The target is a DUF937 domain-containing protein, with this sequence: MNEVVDQIAAKAGIDPELAEKAIGMILGFLQREAEDGPIARMIEAIPGASDLVAQYNGEGTGGGGGLLGGLMSALGGGGIMGLGQQLMSQGLGMSEISTLAKETIAVARQHAGDETVDQVIASVPGLSQFA

The starting binder is a nanobody, numbered sequentially along its chain: QVQLQESGGGLVQPGGSLRLSCAASGSLGEFLDMGWYRQTPGNQRELVATIFDDGRLVYADSLKGRFTISRENAENTVYLQMNSLKPEDTAIYYCKYVEEDGMFLVSEYWGQGTQVTVSS

Backbone model:
């Protein structure tokens, strides 16, 4: 997972620690919003993805991850607009968010295959903008 | 403000065919994707097929080439050709239309659903 995070961070021009958090937020959002079967298969296929989702989306009982999960709930978790607002609150601009989303999807395609990833994309309104 | 008009459902024998259609009308935004989901009582809606704005198609694994989605670009209408129908295809089929008015400004619309019943 670290190599994937580093690769995505480099392409987005952001710090790897911020990229890791952002990727975790994106994947956690998809886990909550996408159709259960396809998203579960996608998360299982990407090395370390389930741990990253747990770390940044409140499945752990720790401090930092729980805060991020709480913020998503407080903003209503309202679709892709809510995710975009959350990512901007972390200091990411529109270009960086677009690159992060596109590269995360590209990595997901490499590990889970186009069919599974397209099923995830179809189940989340607006996600196709980044595919 | 967007209305979805679904048609083509009904009762059919096993091995038969149906063609569903869904037309989007009203104050339309920028098209992103459109497609079909189905639902049986007590279960979540599941993907059947979707067509994206770039023409990519996605199908549920269980359909194995029996269903084909297509789109009439000028009329914002999608069709689902359903062949070799089986009793397990019995469900309410829902059209979904998704549009945008800018990055992250997305609207999702669902049809009222049409019943497909496959029984001998």
């Amino acid at each position: 997972m670290n190599e994937v995070v580093d690769q995505i961070a480099a392409k987005a021009g952001i710090d790897p620690e911020l990229a890791e958090k952002a990727i975790g937020m994106i994947l956690g959002f998809l886990q909550r919003e996408a159709e259960d079967g396809p998203i579960a298969r996608m998360i299982e296929a990407i090395p370390g993805a389930s741990d990253l989702v747990a770390q940044y989306n409140g499945e752990g009982t720790g401090g930092g991850g729980g805060l991020l999960g709480g913020l998503m709930s407080a903003l209503g978790g309202g679709g892709i607009m809510g995710l975009g607002q959350q990512l901007m609150s972390q200091g990411l601009g529109m270009s960086e968010i677009s690159t992060l989303a596109k590269e995360t999807i590209a990595v997901a395609r490499q590990h889970a295959g186009d069919e599974t990833v397209d099923q995830v994309i179809a189940s989340v309104p607006g996600l196709s903008q980044f595919a | 403000q967007v209305q979805l008009q679904e048609s083509g459902g009904g009762l059919v024998q096993p091995g038969g065919s149906l063609r569903l259609s869904c037309a989007a009308s009203g104050s339309l935004g920028e098209f992103l994707d459109m497609g079909w989901y189905r639902q049986t009582p007590g279960n979540q809606r599941e993907l059947v097929a979707t067509i994206f704005d770039d023409g990519r198609l996605v199908y549920a694994d269980s359909l194995k080439g029996r269903f084909t989605i297509s789109r009439e670009n000028a009329e914002n209408t999608v069709y689902l050709q359903m062949n070799s129908l089986k009793p397990e295809d019995t469900a309410i089929y829902y059209c979904k239309y998704v549009e945008e008015d800018g990055m992250f400004l997305v609207s999702e619309y669902w049809g009222q659903g049409t019943q497909v019943t496959v029984s001998s």

Every structure and outcome here is computed rather than measured, so read each effect on binding as a prediction.

Does binding go up, go down or stay flat after the binder mutation F52→Y? It is predicted to go far down. In the parent, meaning the best design so far, F52 sits in CDR2 and rests against the target's D118, I121, A122 and S128. With tyrosine there, the binder has no reliable placement on the target, so we have no new contacts to inspect. Tyrosine adds only a hydroxyl, which suggests that this site lacks either the room or a hydrogen-bonding partner for it. We keep phenylalanine.

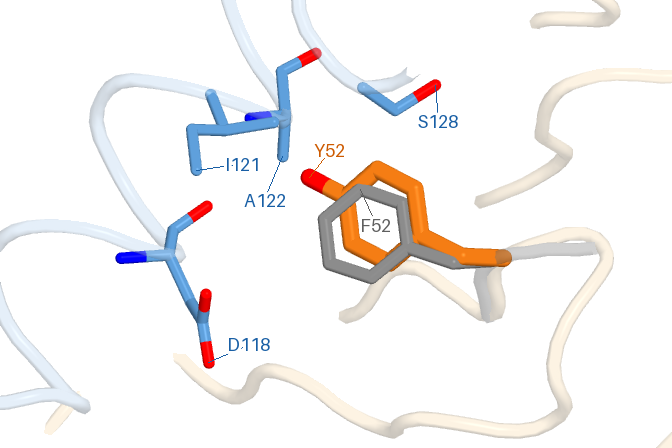
F52→Y is laid onto the parent's pose beside target residues D118, I121, A122 and S128, with the old side chain gray, the new one orange and the target's residues blue. Throughout, dashed lines are the polar contacts of just the one model drawn; the description keeps to bonds found in a majority of the models.

Is the E100→M variant a gain, a loss or neutral for binding? It is a predicted gain. In CDR3, E100 only grazes the target's Q129, whereas methionine packs against it. Elsewhere, the binder's K64 picks up a salt bridge with the target's E115. A flexible, uncharged side chain plausibly lies against glutamine more easily than a carboxylate that prefers to stay in water. This variant becomes the parent.

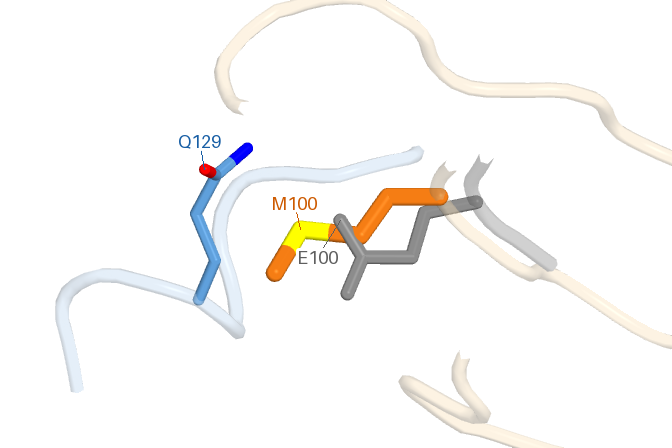
E100→M is shown beside the target's Q129.

Should we consider S107→N a downgrade from the parent? No, it is computed to be essentially a lateral move. Neither serine nor asparagine at this CDR3 position keeps a steady hold on the target, so exchanging these small polar residues probably matters little. The binder's L105 gains contact with the target's M81, but without a clear benefit, and the parent stays.

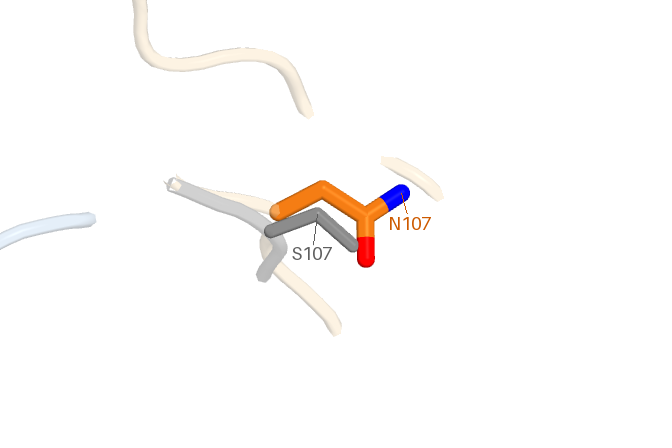
S107→N is shown with no target residue near enough to draw.

Would D54→N strengthen the binder's grip? Yes, the modelled grip is far stronger. D54, in CDR2, has no lasting contact with the target, and asparagine only brushes the target's A131. More happens around it: the binder's F52 now reaches A131, its R56 lies against the target's R109, and its L32 gains a backbone hydrogen bond to the target's S128, although its T50 leaves the target's A122.

CDR2 faces an acidic stretch of the target that includes D114 and D118. A reasonable inference is that dropping a negative charge, while keeping the side chain's shape, lets the loop settle there more comfortably. N54 joins M100 in the parent.

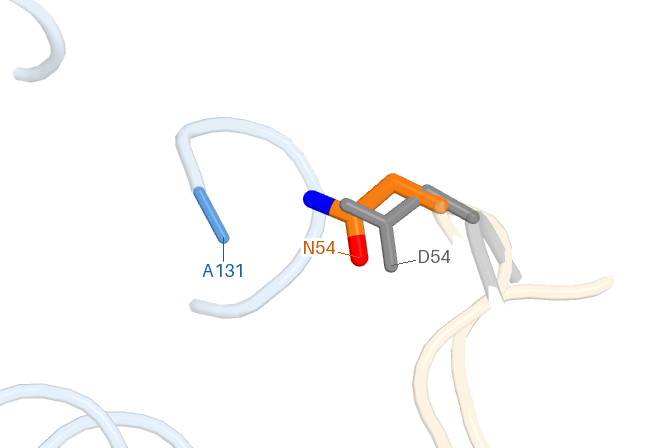
D54→N is shown beside the target's A131.

What does D33→A do to affinity? Predicted affinity falls sharply. D33, in CDR1, forms a hydrogen bond with the target's S128. Alanine's methyl group cannot supply that bond, and the variant finds no convincing position on the target. This polar contact may help hold the surrounding interface in register, so D33 stays.

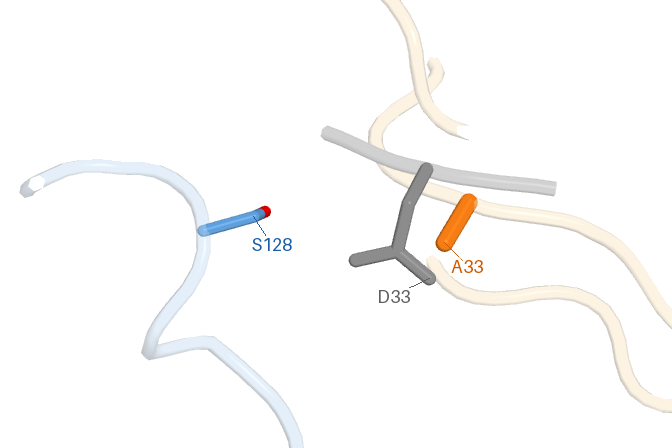
D33→A is shown beside the target's S128.

With M100 and N54 in place, does F52→Y send binding up, send it down or leave it flat? The prediction is far down again. The phenylalanine ring now touches the target's A131 as well as D118, I121, A122 and S128, while the tyrosine variant cannot be placed with any certainty. The mutations carried so far have apparently done nothing to accommodate a hydroxyl, and the parent is unchanged.

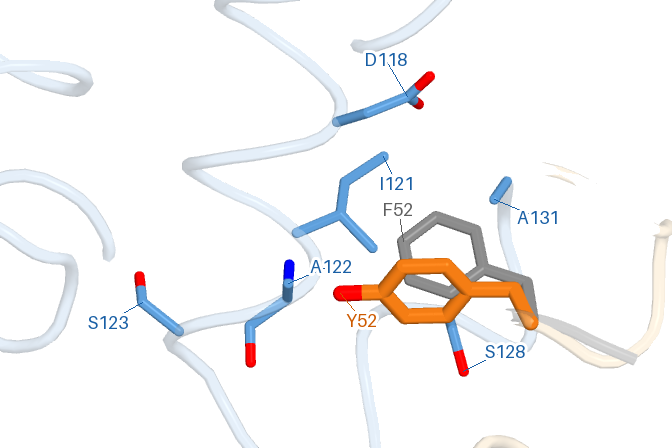
F52→Y is overlaid on the parent's pose among target residues D118, I121, A122, S123, S128 and A131.

Would you call R56→S together with V58→I a gain, a loss or neutral? It is a large predicted loss. In the parent's CDR2, R56 forms salt bridges with the target's D114 and D118 and lies against its R109 despite their like charges. The binder's V58 rests on the target's D118, Q119 and A122. The variant has no dependable binding arrangement. Serine cannot replace arginine's charge or reach, and isoleucine might crowd the target helix, but we cannot separate their effects. Neither mutation is kept.

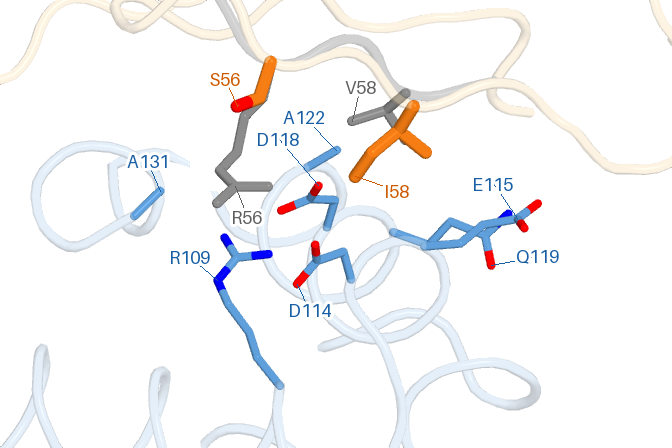
R56→S and V58→I are laid onto the parent's pose beside target residues R109, D114, E115, D118, Q119, A122 and A131.

Is the variant with R56→H and M103→R a downgrade? Yes, it is computed to be a severe one. Histidine still touches the target's D118 and hydrogen-bonds to it, but the salt bridges to D114 and D118 are gone. In CDR3, M103 lies against the target's M94, S98 and F130, whereas arginine finds no steady partner. The neighboring binder residue F104 also loses the target's I80, M81 and G84 and picks up Q129.

The pair seems to take positive charge away from an acidic surface and bring it to a largely nonpolar one. Either mutation could do the damage, and both are dropped.

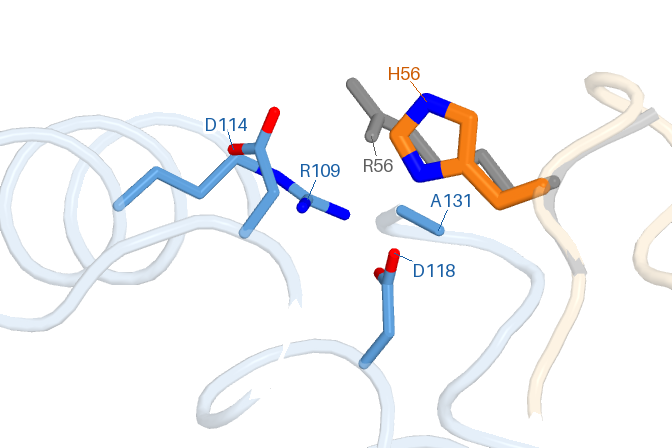
R56→H is shown with target residues R109, D114, D118 and A131.

Would L57→T together with E99→D tighten the grip on the target? Yes, binding is predicted to strengthen. Neither position 57 in CDR2 nor position 99 in CDR3 makes a steady target contact, before or after. The binder even gives up the backbone hydrogen bond from L32 to the target's S128, along with the packing of M100 on the target's Q129 and of F104 on the target's I80. The contacts do not explain this gain, and we cannot assign it to either mutation alone. Both enter the parent, alongside N54 and M100.

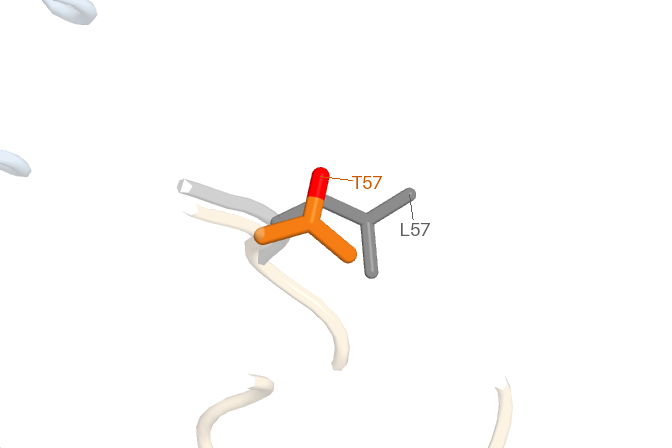
L57→T is shown with no target residue close enough to include.

How does affinity respond to V98→T combined with G102→Y? Modelled affinity decreases. Both positions are in CDR3. Threonine skims the target's G126 just as valine does, and tyrosine trades glycine's faint contact with the target's Q129 for a faint one with M94. The binder's M100 and F104 regain the target's Q129 and I80, respectively, but its N54 loses the hydrogen bond that it makes in this parent to the backbone of the target's A131. The ring adds little direct contact, and replacing glycine may restrict the loop, though threonine could contribute too. The parent stays.

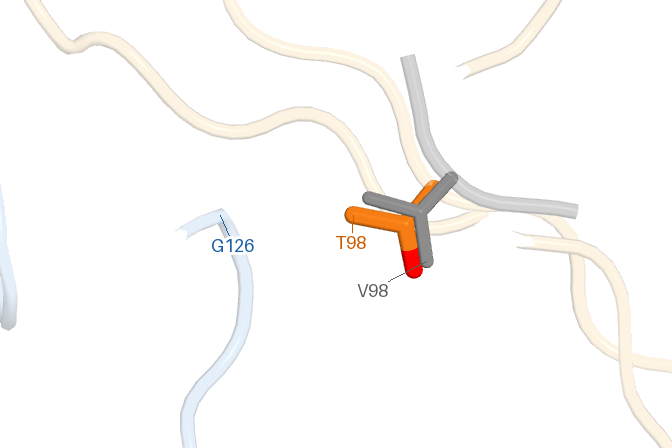
V98→T is shown beside the target's G126.

Up, down or flat: where does binding go after F52→T and E108→I? It goes far down in the prediction. Phenylalanine spans the target's D118, I121, A122, S128 and A131, while threonine scarcely reaches S128. The binder's N54 also loses its bond to the target's A131, and its R56 comes away from the target's R109. In CDR3, isoleucine rests on the target's P125 just as E108 does.

The contacts point toward position 52, although this pair does not isolate it. Together with the tyrosine variants, they suggest a site that suits a large ring with no polar tip. We keep neither mutation.

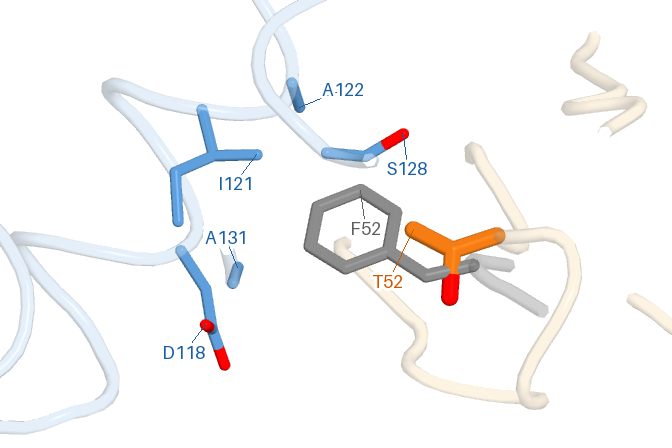
F52→T is shown among target residues D118, I121, A122, S128 and A131.

Does G102→E with V106→Y count as a gain, a loss or neutral? It counts as a predicted loss. Glutamate, like glycine, only brushes the target's Q129. Further along CDR3, tyrosine keeps valine's contacts with the target's I80 and P125 and adds G126. The binder's F31 gains the target's Q129 and its F104 regains I80, but its L32 loses the target's G126 and Q129 and its F52 loses A131. Tyrosine may be displacing L32, or the loop may need glycine's flexibility, since both variants that replace G102 fare worse. Neither idea is tested alone, and the parent stands.

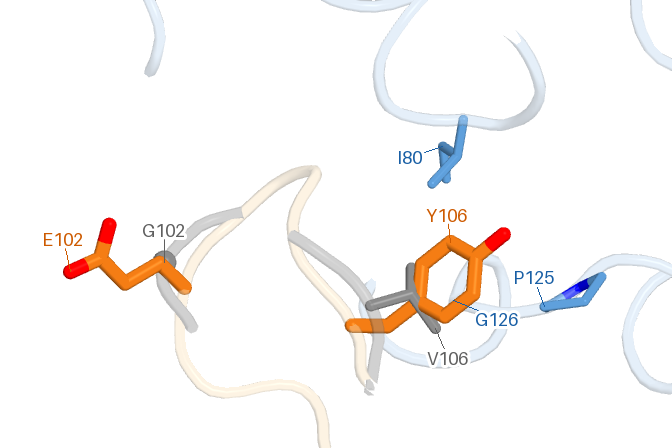
V106→Y and G102→E are shown with target residues I80, P125 and G126.

Now that the parent also carries T57 and D99, should F52→Y be considered a downgrade? Yes, it is predicted to be a steep one. Phenylalanine still sits among the target's D118, I121, A122, S128 and A131, and tyrosine again leaves the binder without a well-defined position. The same result in three backgrounds suggests that the intolerance belongs to the site itself. F52 remains.

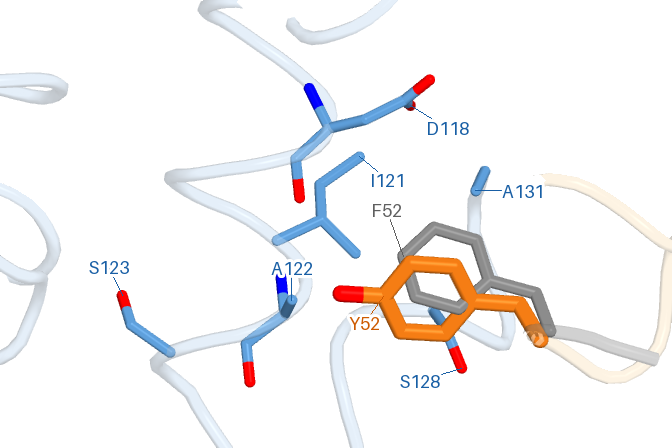
F52→Y is superimposed on the parent's pose with target residues D118, I121, A122, S123, S128 and A131.

Would D33→E give the binder a firmer hold? No, the computed hold is much weaker. Glutamate preserves the hydrogen bond to the target's S128, and the binder even gains packing from M100 to the target's Q129 and from F104 to the target's I80 and F130. However, its F52 loses the target's A131, and its M103 loses a backbone hydrogen bond to Q129. The extra methylene may keep the S128 bond only by shifting nearby residues. Recalling alanine, we can infer that both aspartate's polar group and its length matter. We keep D33.

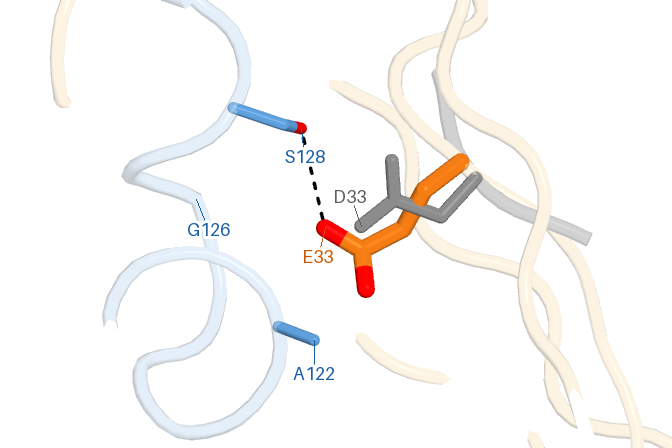
D33→E is shown with target residues A122, G126 and S128.

What is the effect of L32→Q on affinity? Expected affinity drops greatly. In CDR1, leucine nestles against the target's G126, S128 and Q129, whereas glutamine makes no lasting contact. The binder's F31 moves onto the target's S128 and Q129, and its M100 onto Q129, but its F52 and N54 lose their packing and hydrogen bond, respectively, with the target's A131. A branched nonpolar side chain probably fits this surface better than an amide that favors water. L32 stays.

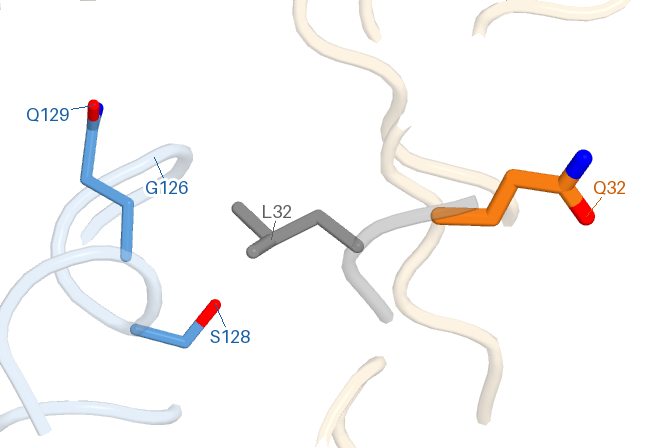
L32→Q is shown with target residues G126, S128 and Q129.

Is binding up, down or flat after L105→V? It is predicted to be about flat. Leucine and valine at this CDR3 position both make only glancing contact with the target's M81, so shortening the side chain presumably gives up little. The parent is retained.

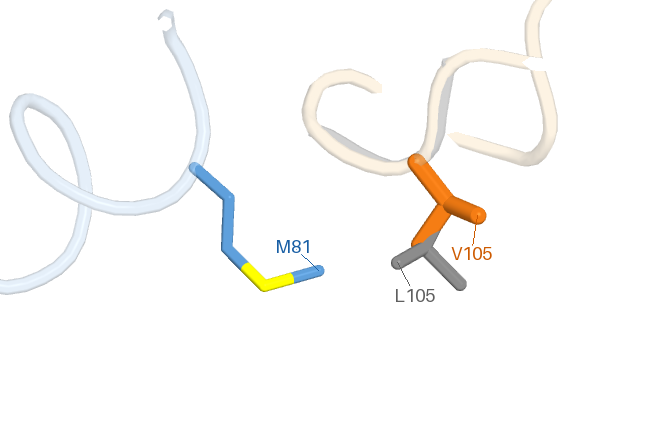
L105→V is shown beside the target's M81.

The best design overall carries D54→N, L57→T, E99→D and E100→M. It is predicted to bind far better than the starting nanobody, through a well-defined modelled interface, and has this sequence: QVQLQESGGGLVQPGGSLRLSCAASGSLGEFLDMGWYRQTPGNQRELVATIFDNGRTVYADSLKGRFTISRENAENTVYLQMNSLKPEDTAIYYCKYVDMDGMFLVSEYWGQGTQVTVSS

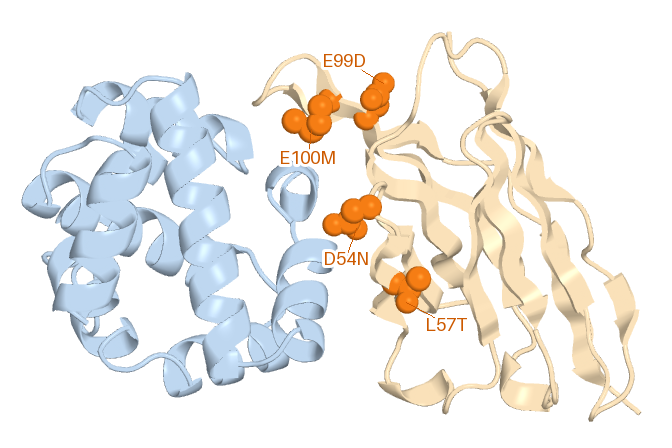
The whole final complex is shown with the target pale blue, the binder pale orange and the side chains that differ from the start as orange spheres.

What, then, does this target want from a binder? Around the target's S128, the predictions favor a closely fitted group of binder residues: a plain phenyl ring at 52, a nonpolar leucine at 32 and a short, hydrogen-bonding aspartate at 33. Along the target's acidic helix, they favor neutral asparagine at binder position 54 and, on the evidence of paired mutations, arginine at 56 to reach the target's D114 and D118, with valine at 58 beside it.

In CDR3, the favored design sets nonpolar M103, F104 and V106 against the target surface formed by I80, M81, M88, M94, P125 and F130, though none of these binder positions is tested alone. Methionine is preferred to glutamate at 100, and T57 and D99 are favored as a pair without any steady contact of their own. Positions 105 and 107 tolerate the conservative mutations tried.

The predictions argue against adding a hydroxyl to F52, shortening or lengthening D33, putting a polar amide at 32 or keeping a negative charge at 54. More tentatively, they discourage shrinking F52, removing the charge at 56, adding one at 103 or replacing G102.